# A nanobody against a Dysgonomonas DUF4377 protein

A tryptophan lies on a strand of our target, a DUF4377 domain-containing protein from Dysgonomonas, with a tyrosine next to it and a glutamate close by. What should a nanobody offer such a surface? Every structure and outcome here comes from computation, and none is a laboratory measurement.

Target sequence: MHKSILALLGIILFLGSCTNNKNVERLTVASDYGACVGVVPQKCLWIKAEGSDQWEFWYSDIEGFNYEPGYEYVLEVKRESVALPAADQSSIKYVLEKVISKTRKQSEGLPM

Starting nanobody: EVQLQASGGGLVQPGGSLRLSCAASGISIRFRDMSWYRQAPGKQREVVATIKADGTTNYQDSVEGRFTISRDMAKNTVYLQMNSLKPEDTAVYFCNARFGGRGPGEYWGQGTQVTVSS

Folding the sequences together gives this model.
Amino acid sequence: MHKSILALLGIILFLGSCTNNKNVERLTVASDYGACVGVVPQKCLWIKAEGSDQWEFWYSDIEGFNYEPGYEYVLEVKRESVALPAADQSSIKYVLEKVISKTRKQSEGLPM
Amino acid sequence: EVQLQASGGGLVQPGGSLRLSCAASGISIRFRDMSWYRQAPGKQREVVATIKADGTTNYQDSVEGRFTISRDMAKNTVYLQMNSLKPEDTAVYFCNARFGGRGPGEYWGQGTQVTVSS
């Protein structure tokens, strides 16, 4: 009962996230950068959105995330509004909320 | 490969309705501002409706109240429900995906023709 109560309390505390899920995204981040083209050729993270089986380039920063090649991550990131964004910038930024896992491995199926 | 496949255009009488679809592959619409643009013959391409990554929407004044942009995350598809159509709405409609407001990672679909005529 005491462990079940703690588990239920933990679930209840996280279940309040139904409204917070609107602003929180779960991402898988690949173990290697990809070569992408922004304004100029650059490196981009490869990510999978929750529920997607496809890698795609991530063109934003993830504030607070210290990426290390060689690890596959699962992250929770929060969307936040950016006041007065520059003309070529998104009005939304992504901030690291939590590192769910950090696994030393080579990600499979990265596009070439 | 990234593709935005727009469909649902056609010929409709004034006052009628159409629903446009934009199915995305190779990218998730979840992290992007998705927009519908239109271009009538001899006119500049103009934005009609946008749904931002956070779900907020914006509409051109001439279509507000008549058009609704929406998305289905499970189908990775964006829709434009067009009601009370007018001859002025006749145009080729294009789907656009942008990583926020940034030009890098911008994709365009091929258009779908909407014709509102008696």

Residues are numbered sequentially along each chain, without an antibody numbering scheme. Mutations are always in the binder, and each round builds on the current lead and is compared with it.

At the outset, the binder's CDR1 sets F31 against target W58 and its neighbours, while R30 and R32 form salt bridges with target E25 and E56. In CDR2, D54 rests on target I92. In CDR3, F99 lies along target W58, Y59 and S60.

## The loops around target W58 and Y59

Round 1. Would you keep P104->I or drop it?

Prediction: keep it; binding improves greatly. This CDR3 proline touches target G38 and Y59. Isoleucine holds both and adds V39, although binder F99 loses target S60. A branched hydrocarbon probably suits the greasy valine better than proline's compact ring does. This variant becomes the current lead.

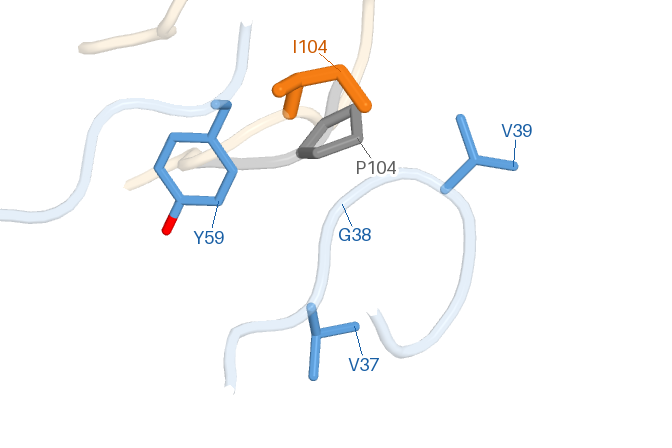
P104->I near target V37, G38, V39 and Y59, with the old side chain gray, the new one orange and target residues blue. In every panel, a dashed line is a polar contact in that particular model; the text counts only contacts that most of the models share.

Round 2. Is F31->M + G105->L expected to strengthen the grip?

Prediction: no, it weakens the grip sharply. Binder F31 sits among target E25, L27, I47, A49, W58 and Y94, while G105 in CDR3 only grazes target Y59. The variant cannot be placed reliably on the target. Losing the ring or crowding the loop could each be responsible, and this pair cannot separate them.

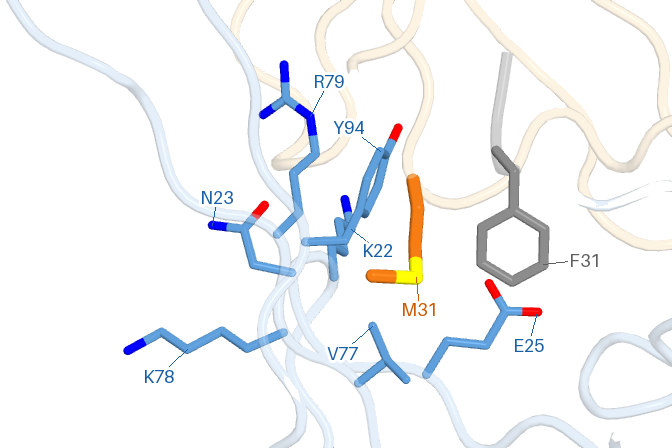
F31->M with target residues including E25, R79 and Y94.

Round 3. Does F31->S + A53->R leave predicted binding better or worse?

Prediction: far worse. Again, no trustworthy pose emerges. Serine is small and polar, so it plausibly leaves the hydrophobic patch under F31 uncovered. But arginine also brings bulk and charge to CDR2, where alanine brushes target R79, I92 and Y94, so the blame stays undivided.

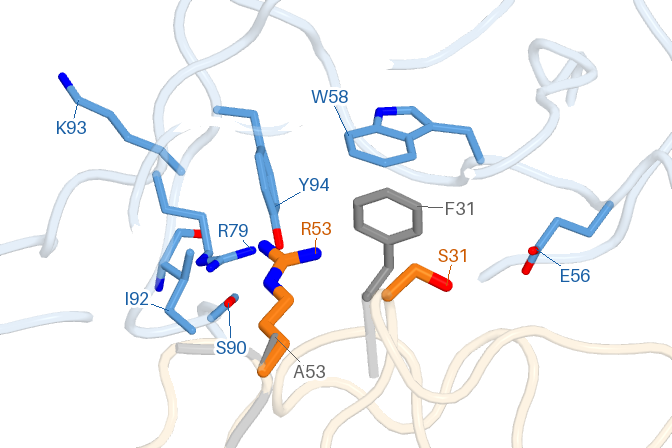
F31->S + A53->R laid onto the earlier pose, near target W58, R79, I92 and Y94.

Round 4. What does S28->T + T56->G mean for modelled binding?

Prediction: enhanced binding. In CDR1, S28 makes a backbone hydrogen bond to target E56. Threonine keeps it, adds further hydrogen bonding to E56 and leans on target A49, perhaps through its extra methyl group. Binder position 56, in CDR2, has no lasting contact before or after. Binder F99 regains target S60, while F31 loses target Y94. The contacts point toward T28 without isolating it, and both mutations enter the current lead.

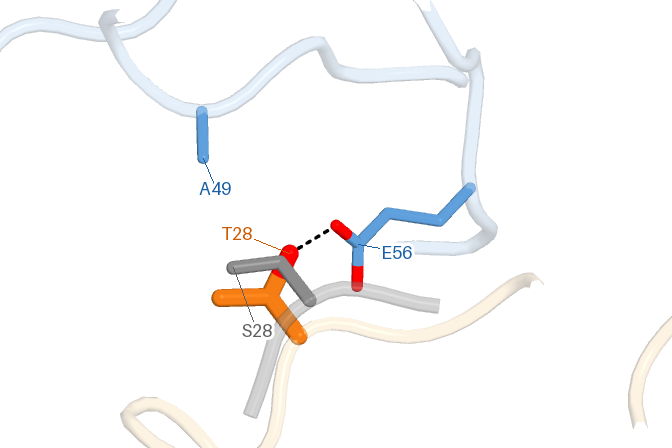
S28->T beside target A49 and E56.

Round 5. Would you keep G101->V + Y107->F or drop it?

Prediction: drop it; binding suffers badly. In CDR3, G101 skims the target loop from A87 to S90, whereas valine skims only D88. F107 settles against target G38 and Y59 more closely than the tyrosine does, but binder I104 loses target Y59, and binder G26 loses a backbone hydrogen bond to target Q54. The loop may need glycine's flexibility or tyrosine's hydroxyl; we cannot tell which.

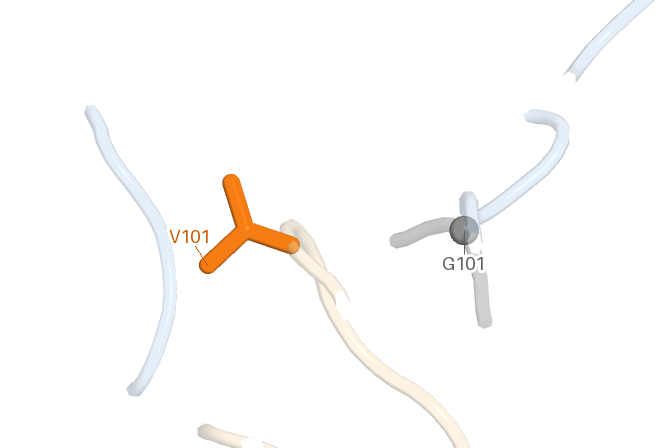
G101->V, with the old binder laid onto the new pose and no target residue close enough to draw.

Round 6. Is F31->Q expected to strengthen the grip?

Prediction: no, it weakens the grip drastically. Here position 31 changes alone. Phenylalanine covers target E25, L27, A49 and W58, and with glutamine no dependable pose remains. A flexible polar amide is presumably a poor substitute for a flat ring against leucine and tryptophan.

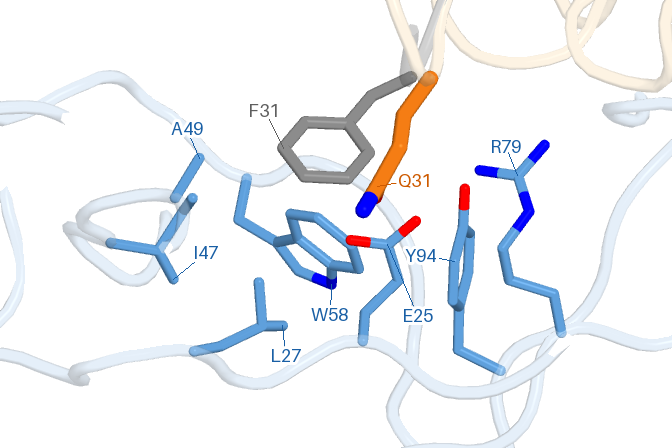
F31->Q laid onto the earlier pose, among target E25, L27, I47, A49 and W58.

## The rim of the site

Round 7. Does T28->S + A53->V leave predicted binding better or worse?

Prediction: neither; binding looks about equal. Serine keeps the hydrogen bonds to target E56 but gives up A49, so those bonds do not require threonine. V53 trades alanine's backbone hydrogen bond to target R79 for close contact with R79 and I92. A small loss may offset a small gain, or both may be neutral. The current lead stands.

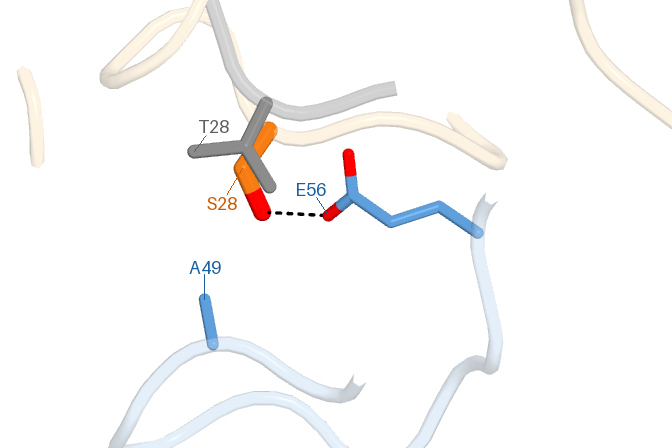
T28->S beside target A49 and E56.

Round 8. What does I104->L + G105->R mean for modelled binding?

Prediction: greatly reduced binding. Binder I104 covers target G38, V39 and Y59, but leucine leaves them for D88. R105 presses against target Y59 and hydrogen bonds to the backbone of V37, both of which glycine only brushes. Those gains may not repay the lost hydrophobic fit at V39, though either mutation could be what displaces the loop.

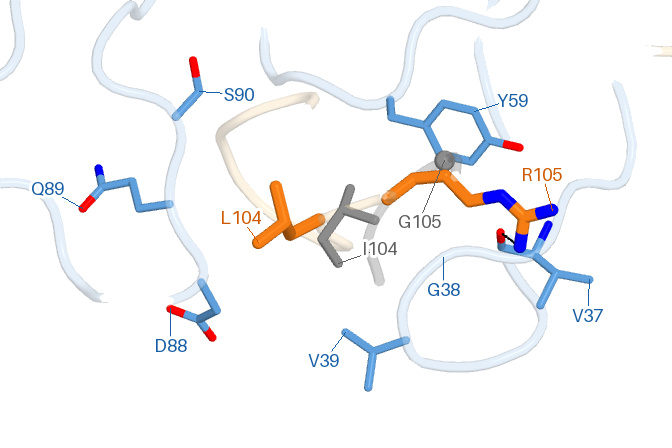
I104->L + G105->R near target V37, G38, V39, Y59 and D88.

Round 9. Would you keep G26->L + A53->R or drop it?

Prediction: drop it; binding suffers. In CDR1, leucine replaces glycine's backbone hydrogen bond to target Q54 with simple contact. R53 lies against target I92 but loses the backbone bond to target R79. Putting one positive charge near another may be unfavorable, though the leucine could share the cost.

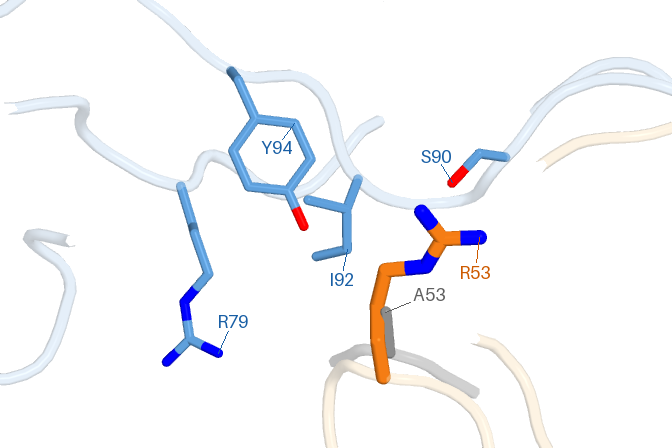
A53->R near target R79, S90, I92 and Y94.

Round 10. Is Y107->L expected to strengthen the grip?

Prediction: no, it weakens the grip severely. Binder Y107 only grazes target F57 and Y59, and leucine makes no lasting contact. Yet the whole pose shifts: binder F31 gains target Y94, while F99 comes off target W58 and S60. The tyrosine may help position CDR3, which would also fit round 5. A lightly touching residue can still matter.

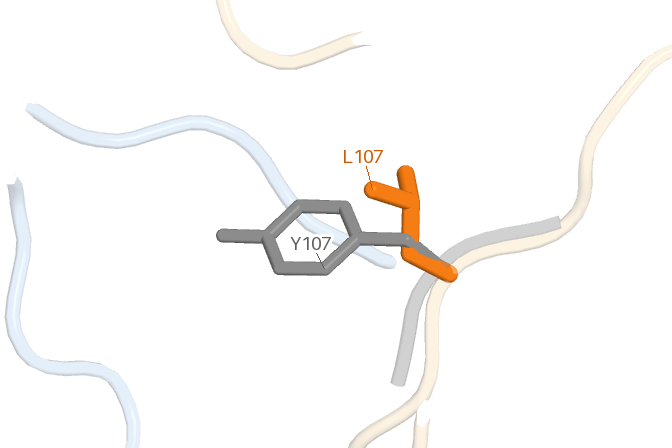
Y107->L, with the old binder laid onto the new pose and no target residue within drawing range.

Round 11. Does G26->Q leave predicted binding better or worse?

Prediction: neither; binding looks about equal. The backbone hydrogen bond to target Q54 goes, and glutamine merely skims target Q54 and E56. That bond therefore seems dispensable, and its loss alone is unlikely to explain earlier setbacks. The current lead keeps G26.

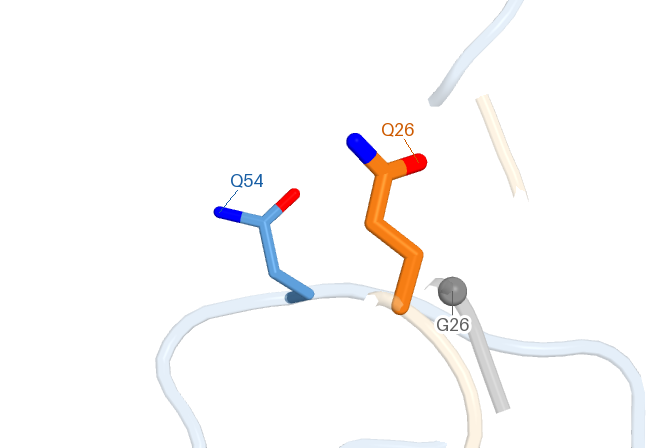
G26->Q beside target Q54.

## The target's E56 to S60 stretch and its neighbours

Round 12. What does F99->L mean for modelled binding?

Prediction: much reduced binding. Binder F99 spans target W58, Y59 and S60. Leucine keeps Y59 and makes a backbone hydrogen bond to S60, but loses W58. The pose shifts, and new hydrogen bonds from binder D33 to target S91 do not rescue it. Being hydrophobic is apparently not enough here; reaching the tryptophan may take a broad ring.

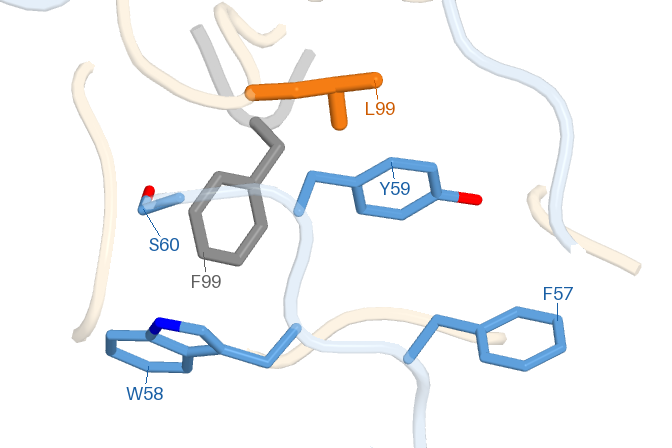
F99->L beside target F57, W58, Y59 and S60.

Round 13. Would you keep F31->I + G103->P or drop it?

Prediction: drop it; binding suffers heavily. I31 retains target E25 and W58 and gains a backbone hydrogen bond to Y94, but loses L27 and A49. In CDR3, proline reaches target V39 where glycine has no stable contact, while binder F99 loses target W58 and S60. Isoleucine may underfill the patch, proline may distort the loop, or both.

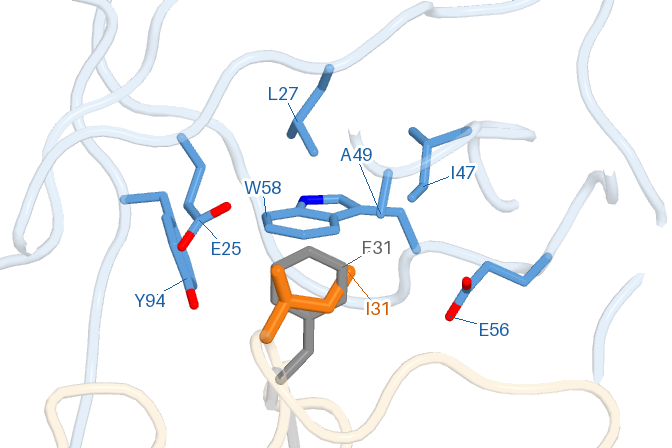
F31->I among target E25, L27, A49, W58 and Y94.

Round 14. Is D54->F + F99->N expected to strengthen the grip?

Prediction: no, it weakens the grip. In CDR2, phenylalanine extends the aspartate's contact with target I92 to R79 and S81. N99 keeps target Y59 and hydrogen bonds to S60 but, like leucine, misses W58. The setback is milder than in round 12, so F54 may compensate in part, although neither mutation is tested alone.

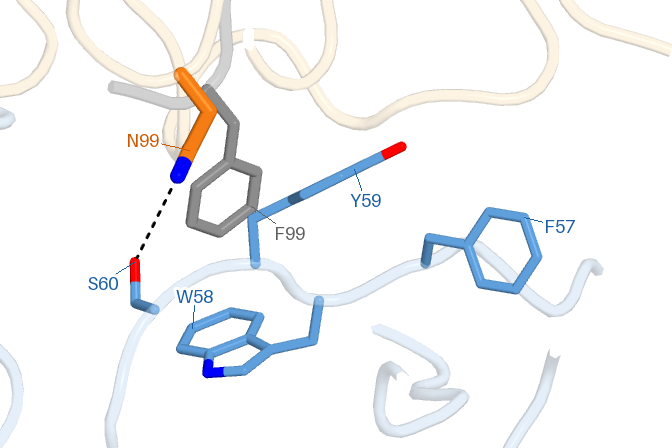
F99->N beside target F57, W58, Y59 and S60.

Round 15. Does F31->K leave predicted binding better or worse?

Prediction: far worse. The ring's contacts with target E25, L27, A49 and W58 give way to no credible pose. Lysine could in principle pair with E25, but burying a charge beside leucine and tryptophan probably costs too much.

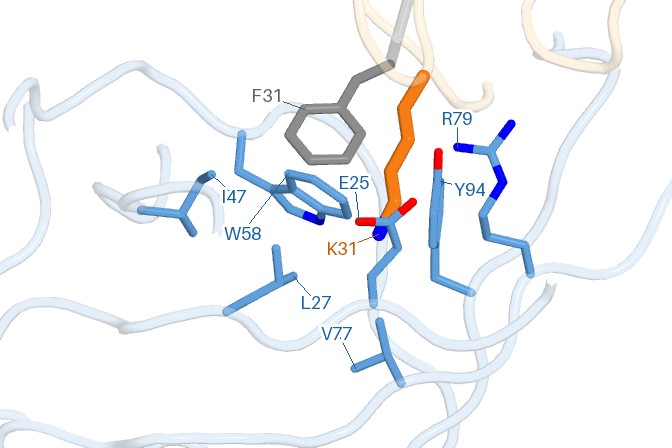
F31->K laid onto the earlier pose, near target E25, L27, I47 and W58.

Round 16. What does G105->L mean for modelled binding?

Prediction: sharply reduced binding. Binder G105 passes lightly by target V37 and Y59, and leucine alone is enough to leave the pose uncertain. The loop may lack room for a large side chain, or need a backbone shape that glycine allows. Either fits round 8. It also means round 2 cannot tell us whether methionine is tolerated at binder position 31.

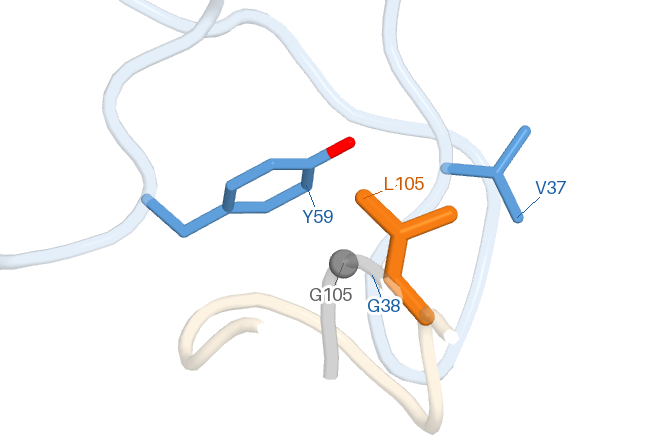
G105->L laid onto the earlier pose, near target V37, G38 and Y59.

Round 17. Would you keep R32->Y + A53->V or drop it?

Prediction: keep it; binding improves. In CDR1, R32 gives up its salt bridge with target E56 and its hydrogen bond to the backbone of F57, and tyrosine only brushes E56, F57 and Y59. V53 again trades the backbone bond to target R79 for contact with R79 and I92. Binder F31 gains target E56, and binder Y107 now rests on target Y59 and hydrogen bonds to it, as I104 lets go of it. The benefit may come from this resettling, but neither mutation can claim it alone. Both are carried forward.

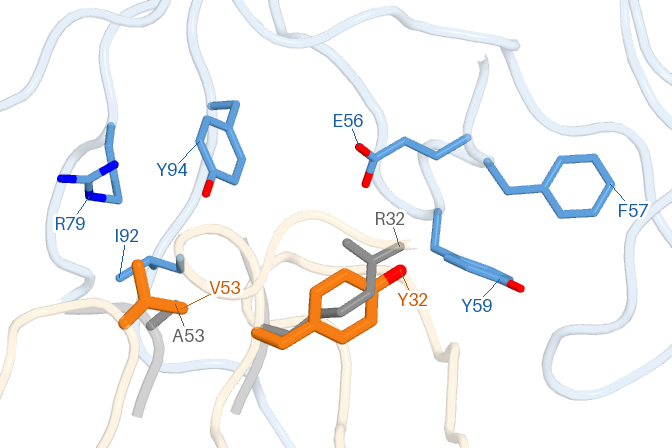
R32->Y + A53->V near target E56, F57, Y59, R79, I92 and Y94.

## The whole interface

The best design overall is the round 17 variant, carrying S28->T + R32->Y + A53->V + T56->G + P104->I. Its predicted binding is far better than the start's, and its interface is modelled with confidence.

Final nanobody: EVQLQASGGGLVQPGGSLRLSCAASGITIRFYDMSWYRQAPGKQREVVATIKVDGGTNYQDSVEGRFTISRDMAKNTVYLQMNSLKPEDTAVYFCNARFGGRGIGEYWGQGTQVTVSS

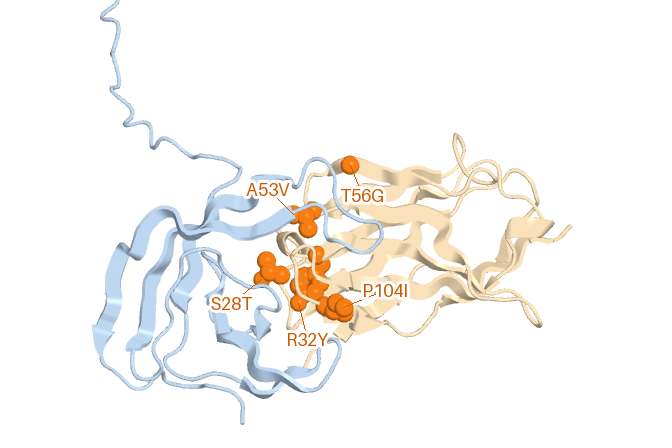
The final complex, with the target pale blue, the binder pale orange and the side chains that differ from the start as orange spheres.

So what does this target want? The predictions favor phenylalanines at binder positions 31 and 99, both against target W58, with F31 also covering L27 and A49. They favor isoleucine at 104 against target V39, the clearest gain from a single mutation, and tyrosine at 107 beside target Y59.

Around that core, the favored design has T28 hydrogen bonding to target E56, R30 paired with target E25, and V53 against target R79 and I92, although none of these is tested alone. The salt bridge from binder position 32 appears expendable. CDR3 keeps its glycines: G100 and G101 make backbone hydrogen bonds to target S90, and G105 stays small.

The predictions disfavor polar or charged residues at binder position 31, losing the ring at 99 or 107, and bulk at 105. Arginine at 53 is also suspect, though it appears only in pairs. New contacts elsewhere are not predicted to make up for losing hold of target W58.